# Side-chain recognition between a helical minibinder and an HxlR family regulator

The starting design was a 65-residue minibinder that lay with its first helix across the surface of its target, an HxlR family transcriptional regulator.

Target sequence: MTRLRAQDTNVCGVTAAIAVIDGKWKTSLLWLLESGPHRPGELRRRLPGISEKVLTQALREMEADGLVDREVHDVVPPKTVYSLTAHGRELSELLGPLSDWGHRRLDRLTEAAAAS

Starting binder sequence: SELELLDDMWDYLFYLEEQIMTYEDLIAASGGNAEYEEARDYYEEEQEEYSAIYDARLAAYEAAQ

Co-folded model of the target and the binder:
């Protein structure tokens, strides 16, 4: 079971799901990892502006929530590779329709701004 | 390739961050510990120095594109 936050008691399933992807970067990480395993440097290159601290913390939280697997290679220094779990892939697939809805909303906002 | 080198360098920065977070957890769990604080500070200093090297190399690469 992934970690629930203390304030999540008595919340609906949608709220619980949103809490798992909360933050700027986690949906982008799910999307990138759909294509296969990635090293942190590869993720950073695809996510310009992300710091070591932010990427490390996001991946650590996603691992704790059961969304990603972390494989550590026994070299010096150790190297890590991240990939989606089955749980993470399920969530990523559910985000597709939500992303479509979000794009339509952005179009509405752009049209409203142009009309004003 | 230079992109592969930059990725390798950034992987090392990521490893340093993992060490920093590990020792921060140990400091919190122990209520404070001089050896853990010293280790955390060591990795923070290394990360700061290496980050400057990485930033300079990335900038040179981008300028050459």
């Amino acid at each position: 079971m992934t970690r629930l936050r203390a304030q999540d008691t008595n919340v609906c399933g949608v709220t619980a799901a949103i809490a798992v992807i909360d933050g700027k970067w986690k949906t982008s990480l799910l999307w990138l990892l759909e294509s296969g395993p990635h090293r942190p440097g590869e993720l950073r290159r695809r996510l310009p502006g992300i710091s070591e601290k932010v990427l490390t913390q996001a991946l650590r939280e996603m691992e704790a929530d059961g969304l990603v697997d972390r494989e550590v290679h026994d070299v010096v220094p150790p190297k890590t590779v991240y990939s989606l779990t089955a749980h993470g892939r399920e969530l990523s697939e559910l985000l597709g329709p939500l992303s479509d809805w979000g794009h339509r909303r952005l179009d509405r906002l752009t049209e409203a701004a142009a009309a004003s | 390739s230079e992109l592969e080198l930059l990725d390798d360098m950034w992987d090392y920065l990521f490893y340093l961050e993992e060490q920093i977070m590990t020792y921060e957890d140990l400091i919190a769990a122990s209520g404070g510990n001089a050896e853990y604080e010293e280790a955390r500070d060591y990795y923070e200093e290394e990360q700061e120095e290496y980050s400057a090297i990485y930033d300079a190399r990335l900038a040179a690469y981008e300028a050459a594109q």

All structures and binding effects described here came from computed models of the complex, and none was measured.

At the centre of the interface, binder Trp10 and Phe14 rested on a patch that included target Pro40, Leu55 and Leu59. Around them, binder Asp7, Asp8, Asp11, Glu17, Glu18 and Asp25 formed salt bridges with the target's arginines and lysines. The binder's second helix contributed a hydrogen bond from Tyr54 to target Arg44. Each round mutated the best binder so far, called the parent.

1. The first round combined Glu17Gln+Thr22Asp. Binder Glu17 had lain against target Glu52, Lys53 and Thr56, forming a salt bridge with the lysine, while Thr22 had no lasting contact. Next to the starting design, the variant was predicted to bind better, and it became the parent. Gln17 kept the same neighbours without the salt bridge, and Asp22 paired with target Arg60. The new ion pair may have helped, as may the removal of a negative charge beside target Glu52, but the two effects were not separated.

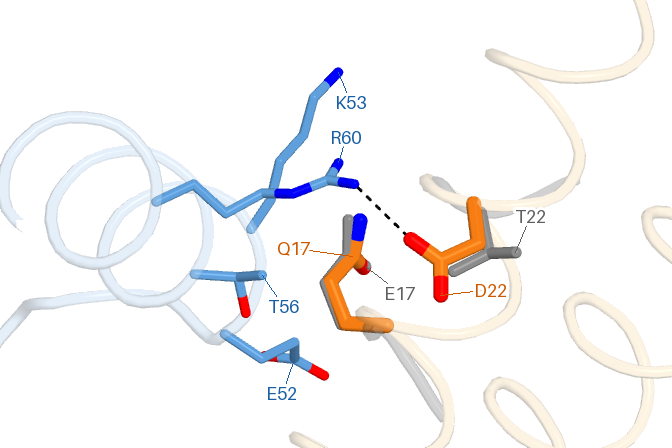
Glu17Gln+Thr22Asp with target Glu52, Lys53, Thr56 and Arg60, showing old side chains in gray, new ones in orange and target residues in blue. Here and below, any dashes link polar atoms that lie close in one sampled model; the text goes by what most predictions agree on, which may be fewer bonds.

2. In Asp7Pro+Trp10Met, the aspartate being replaced had touched target Gly41 and paired with Arg45, close to the like charge of Glu42. The tryptophan had covered target Pro40, Gly41, Arg44, Ser51, Glu52 and Leu55. The modelled complex was likely far looser than the parent's, and the pair was discarded. Pro7 only grazed target Arg39, and Met10 retained just Arg44 and Glu52. Binder Phe14 shifted away from target Thr56 and Leu59, and binder Asp11 lost its hydrogen bond to the backbone of target Gly41. Either a helix-disturbing proline or the loss of a broad ring could have unseated the helix.

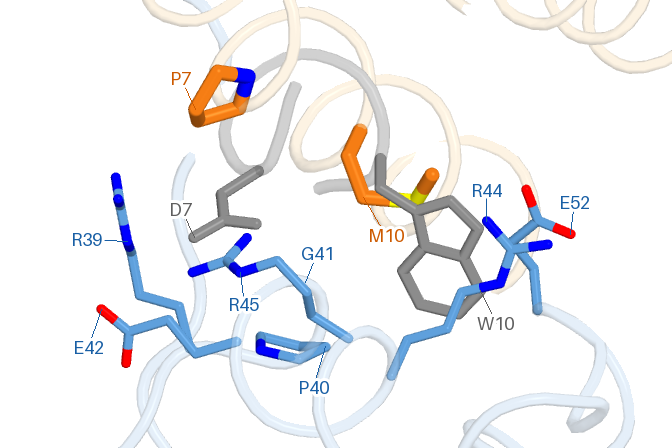
Asp7Pro+Trp10Met with target Arg39, Pro40, Gly41, Glu42, Arg44, Arg45 and Glu52.

3. Leu3Glu+Gln47His altered both helices. Leu3 had rested on target Arg45, and Gln47 had brushed target Glu52. The mutations were predicted to make a much looser binder, so the parent stood. Glu3 found no stable partner, whereas His47 lay against target Glu52 and hydrogen-bonded to it. Losing the leucine's contact may have mattered, but these small changes do not readily explain so large a drop.

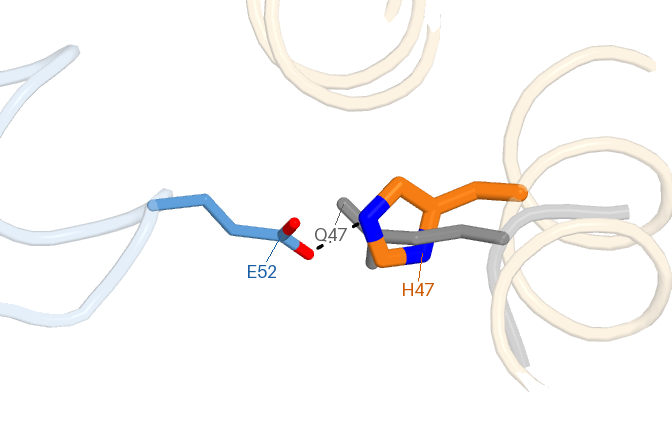
Gln47His with target Glu52.

4. Trp10Phe placed a smaller ring where the tryptophan had spanned target Pro40, Gly41, Arg44, Ser51, Glu52 and Leu55. Its computed effect was to strengthen binding, and it was carried forward. Phe10 kept all these neighbours, while binder Leu13 and Gln47 gained, respectively, a packing contact and a hydrogen bond with target Glu52. The compact ring perhaps filled the site just as well while letting nearby side chains settle closer.

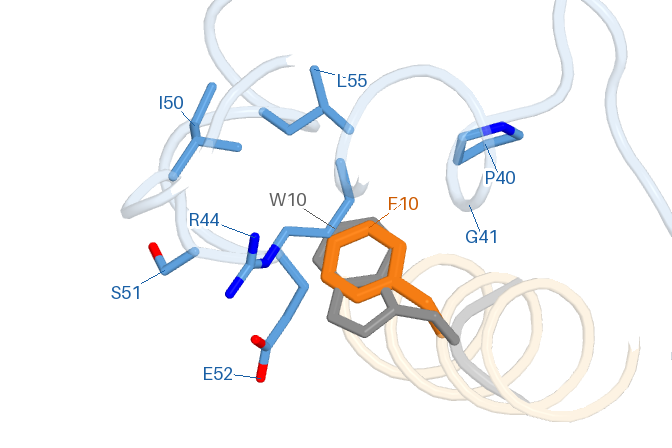
Trp10Phe with target Pro40, Gly41, Arg44, Ile50, Ser51, Glu52 and Leu55.

5. Asp7Asn+Tyr12Phe removed a charge and a hydroxyl group. Asp7 had sat against target Gly41 and Glu42 and paired with Arg45, and Tyr12 had leaned on target Pro77. The computed verdict was a loss, and neither mutation was kept. Asn7 and Phe12 preserved the packing, but the salt bridge disappeared. Attraction to target Arg45 may have been worth more than relief from repulsion by Glu42, although a cost from Phe12 could not be excluded.

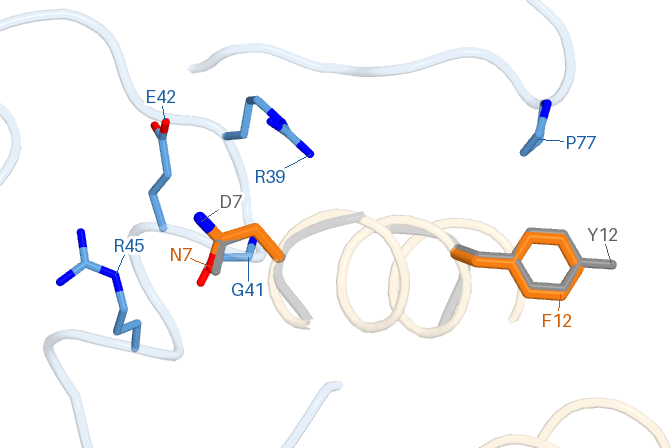
Asp7Asn+Tyr12Phe with target Arg39, Gly41, Glu42, Arg45 and Pro77.

6. Asp11Phe replaced a residue that had packed and paired with target Arg39 and accepted a hydrogen bond from the backbone of target Gly41. In the model it seemed to diminish affinity sharply, and it was dropped. Phe11 lay instead against target Pro78 and Thr80, while binder Gln17 and Gln47 lost contacts with target Glu52. A backbone NH at an interface generally needs an acceptor, and the bulky ring presumably deprived target Gly41 of one.

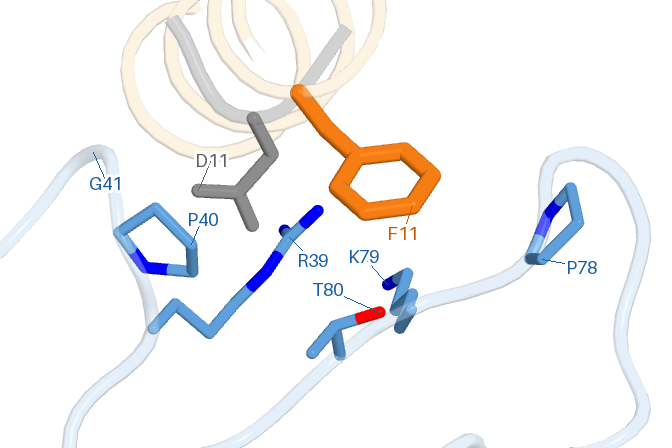
Asp11Phe with target Arg39, Pro40, Gly41, Pro78, Lys79 and Thr80.

7. Leu3Ile+Leu13Ile exchanged two leucines for their isomer. In this parent, Leu3 had only skimmed target Arg45, and Leu13 had rested on target Glu52. The variant was predicted to bind about as well as the parent, which was retained. Ile3 packed against target Arg45 and Ile13 against Glu52, though binder Gln47 lost its hydrogen bond. These peripheral contacts apparently depended little on where the side chain branched.

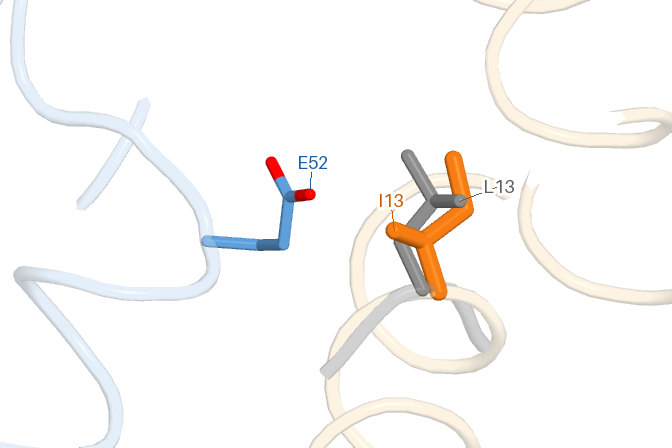
Leu13Ile with target Glu52.

8. Asp11Asn put an amide in place of the carboxylate that had engaged target Arg39 and the Gly41 backbone. The predicted complex was likely no different in strength from the parent's, and the aspartate stayed. Asn11 still packed on target Arg39 and hydrogen-bonded to Gly41, but neither it nor binder Asp8 formed a salt bridge with the arginine. Set beside Asp11Phe, this suggested that a short hydrogen-bond acceptor mattered more here than charge.

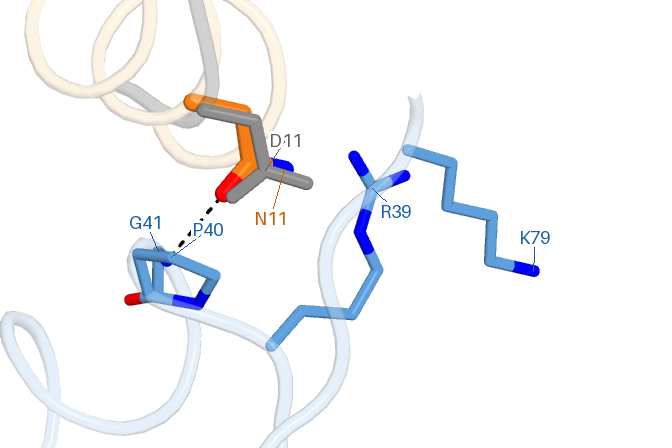
Asp11Asn with target Arg39, Pro40, Gly41 and Lys79.

9. Asp7His+Leu13Arg changed the salt-bridge partner of target Arg45 and the leucine resting on target Glu52. The pair was expected to make a looser binder than the parent and was set aside. His7 merely packed against target Arg45, while Arg13 formed a salt bridge with Glu52. Despite new contacts from binder Tyr12, Tyr15 and Glu18, binder Phe10 slipped off target Pro40 and Leu55, and binder Phe14 off target Tyr82. Gains at the edge probably could not repay poorer central packing, whichever mutation caused it.

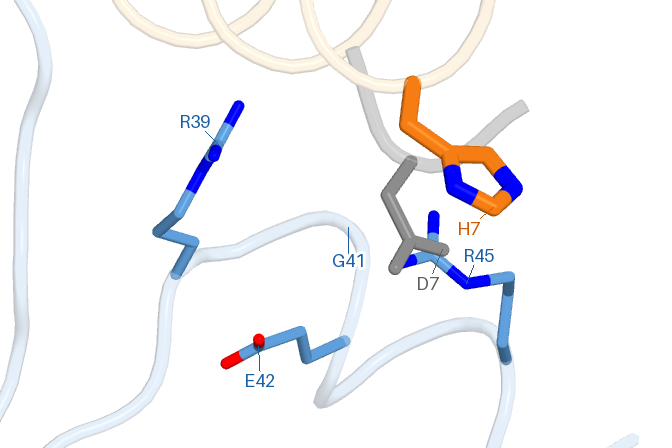
Asp7His with target Arg39, Gly41, Glu42 and Arg45.

10. Asp8Gln+Asp11Leu neutralized two acids. Both had paired with target Arg39, Asp8 also with Lys79, and Asp11 had bonded to the target's Gly41 backbone. The predicted effect was to weaken binding greatly, leaving the parent unchanged. Gln8 lay on target Pro77, and Leu11 made only glancing contacts with target Pro40, Pro78, Lys79 and Thr80. Binder Phe14 also left target Leu55. Since Asp11Asn had shed the Arg39 salt bridges without evident cost, the missing backbone hydrogen bond was a plausible cause, though Gln8 may have contributed.

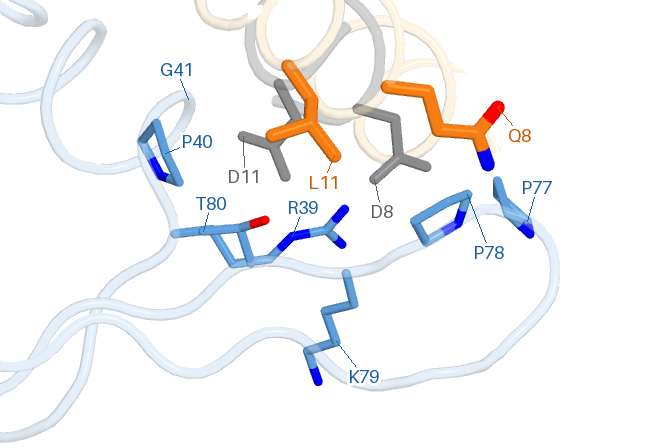
Asp8Gln+Asp11Leu with target Arg39, Pro40, Gly41, Pro77, Pro78, Lys79 and Thr80.

11. Phe10Leu+Asp11Glu changed the ring that covered the target's Pro40 and Leu55 patch, along with the aspartate that held target Arg39 and Gly41. The calculation returned a heavy loss, and both mutations were rejected. Leu10 reached only target Gly41, Arg44 and Glu52. The longer Glu11 kept the salt bridge but missed the backbone hydrogen bond. Binder Phe14 moved from target Thr56 and Leu59 toward Arg44 and Glu52, much as in round 2. This recurrence suggested that a ring at position 10 helped keep the helix seated, although neither round isolated that effect.

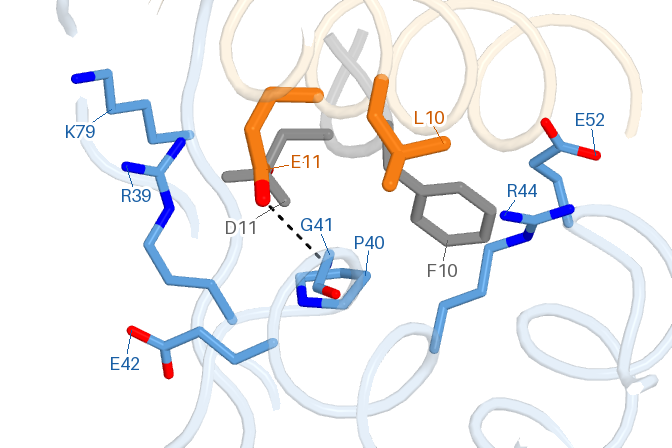
Phe10Leu+Asp11Glu with target Arg39, Pro40, Gly41, Glu42, Arg44, Glu52 and Lys79.

12. Glu18Arg reversed the charge of a residue that had made a salt bridge with target Arg70 and a backbone hydrogen bond with target Arg60. It appeared to diminish predicted affinity severely and was not adopted. Arg18 packed against target Thr56 and paired with Glu63, but it also pressed against Arg60 and Arg70. Repulsion from these arginines, together with the lost salt bridge, probably outweighed the new ion pair.

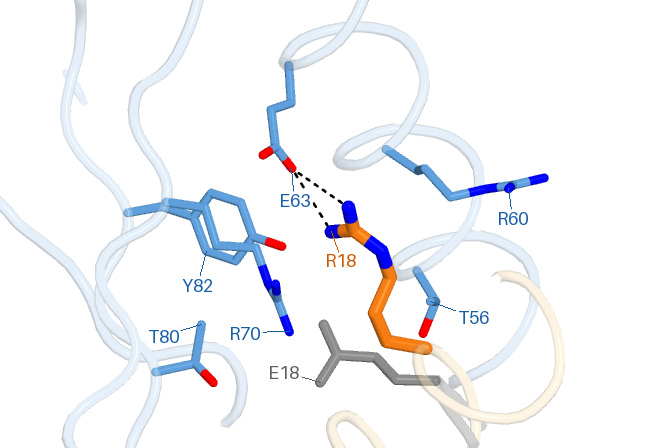
Glu18Arg with target Thr56, Arg60, Glu63, Arg70, Thr80 and Tyr82.

13. Gln47Arg introduced a positive charge where the glutamine had touched and hydrogen-bonded to target Glu52. Next to the parent, the variant was modelled as binding about equally well, and Gln47 remained. Arg47 formed a salt bridge with the same glutamate. Trading one polar interaction for another may have brought little, since charged groups must give up water to pair.

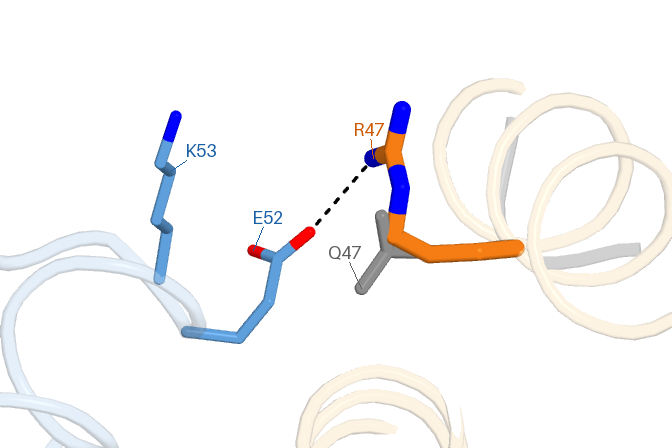
Gln47Arg with target Glu52 and Lys53.

14. Tyr12Val shortened the side chain that had leaned on target Pro77. The computed complex was likely about as tight as before, so the parent was kept. Val12 had no persistent contact with the target. The ring's contact with the proline therefore seemed dispensable, which also pointed toward Asp7Asn as the costlier mutation in round 5.

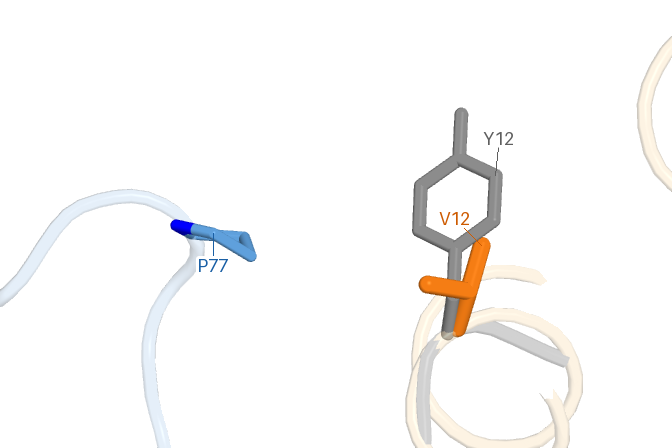
Tyr12Val with target Pro77.

15. Asp25Glu lengthened an acid that had paired with target Arg60. It was predicted to make the binder neither clearly tighter nor looser, and it was not carried forward. Glu25 kept the salt bridge, presumably because a flexible arginine could accommodate either length.

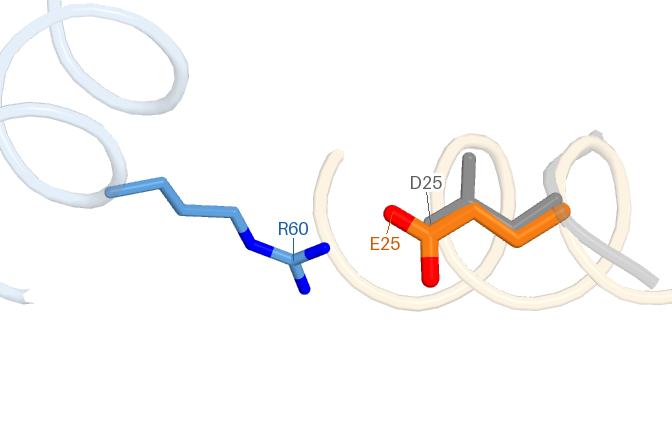
Asp25Glu with target Arg60.

16. Leu3Gln+Ser51Lys replaced two binder residues with only faint contacts, Leu3 with target Arg45 and Ser51 with target Glu52. The modelled effect was to strengthen binding, and the variant became the parent. Gln3 packed against target Arg45, and Lys51 both packed and paired with Glu52, which lost its hydrogen bond to binder Gln47. The lysine may have been well placed to complement the glutamate, but its contribution was not separated from that of Gln3.

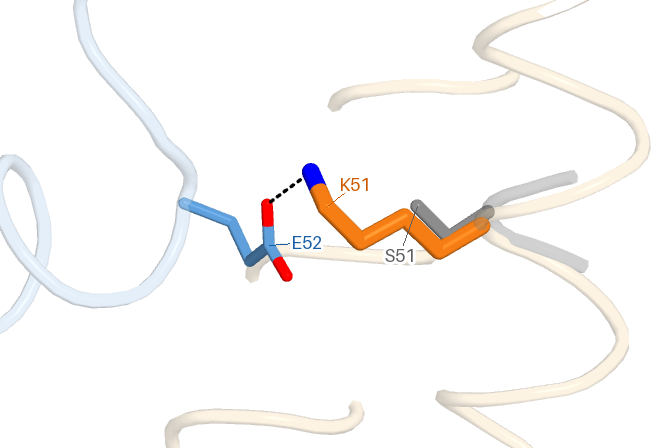
Ser51Lys with target Glu52.

The best design overall carried Leu3Gln+Trp10Phe+Glu17Gln+Thr22Asp+Ser51Lys. It was predicted to bind far better than the starting design, with a confidently modelled interface.

Final binder sequence: SEQELLDDMFDYLFYLQEQIMDYEDLIAASGGNAEYEEARDYYEEEQEEYKAIYDARLAAYEAAQ

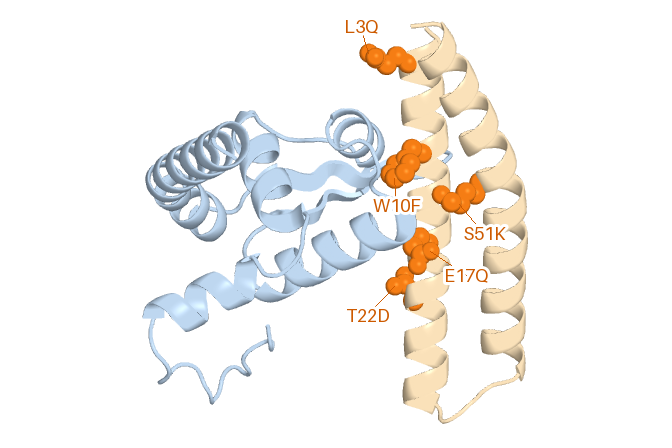
The whole final complex, with the target in pale blue, the binder in pale orange and side chains that differ from the start as orange spheres.

For this target, the predictions favored an aromatic centre on the binder's first helix. Phenylalanine was preferred to tryptophan at position 10, over target Pro40 and Leu55, and variants with methionine or leucine there fared badly. Binder Phe14 was never mutated, but several poor variants loosened its contacts with target Leu55, Leu59 or Tyr82. Position 11 called for a short acceptor, aspartate or asparagine, facing the backbone of target Gly41. Every variant with a longer or hydrophobic residue there fared much worse.

Around this centre, the predictions favored acids at binder position 18, facing target Arg70, and probably at position 7, facing Arg45. Acids at positions 22 and 25 complemented target Arg60. Binder Gln17 and Lys51 beside target Glu52, and Gln3 beside Arg45, each arrived as part of a favorable pair, while positions 12 and 25 tolerated the single substitutions tried. The models argued against placing a positive charge between target Arg60 and Arg70, and against gaining peripheral contacts at the expense of the aromatic packing or the backbone hydrogen bond.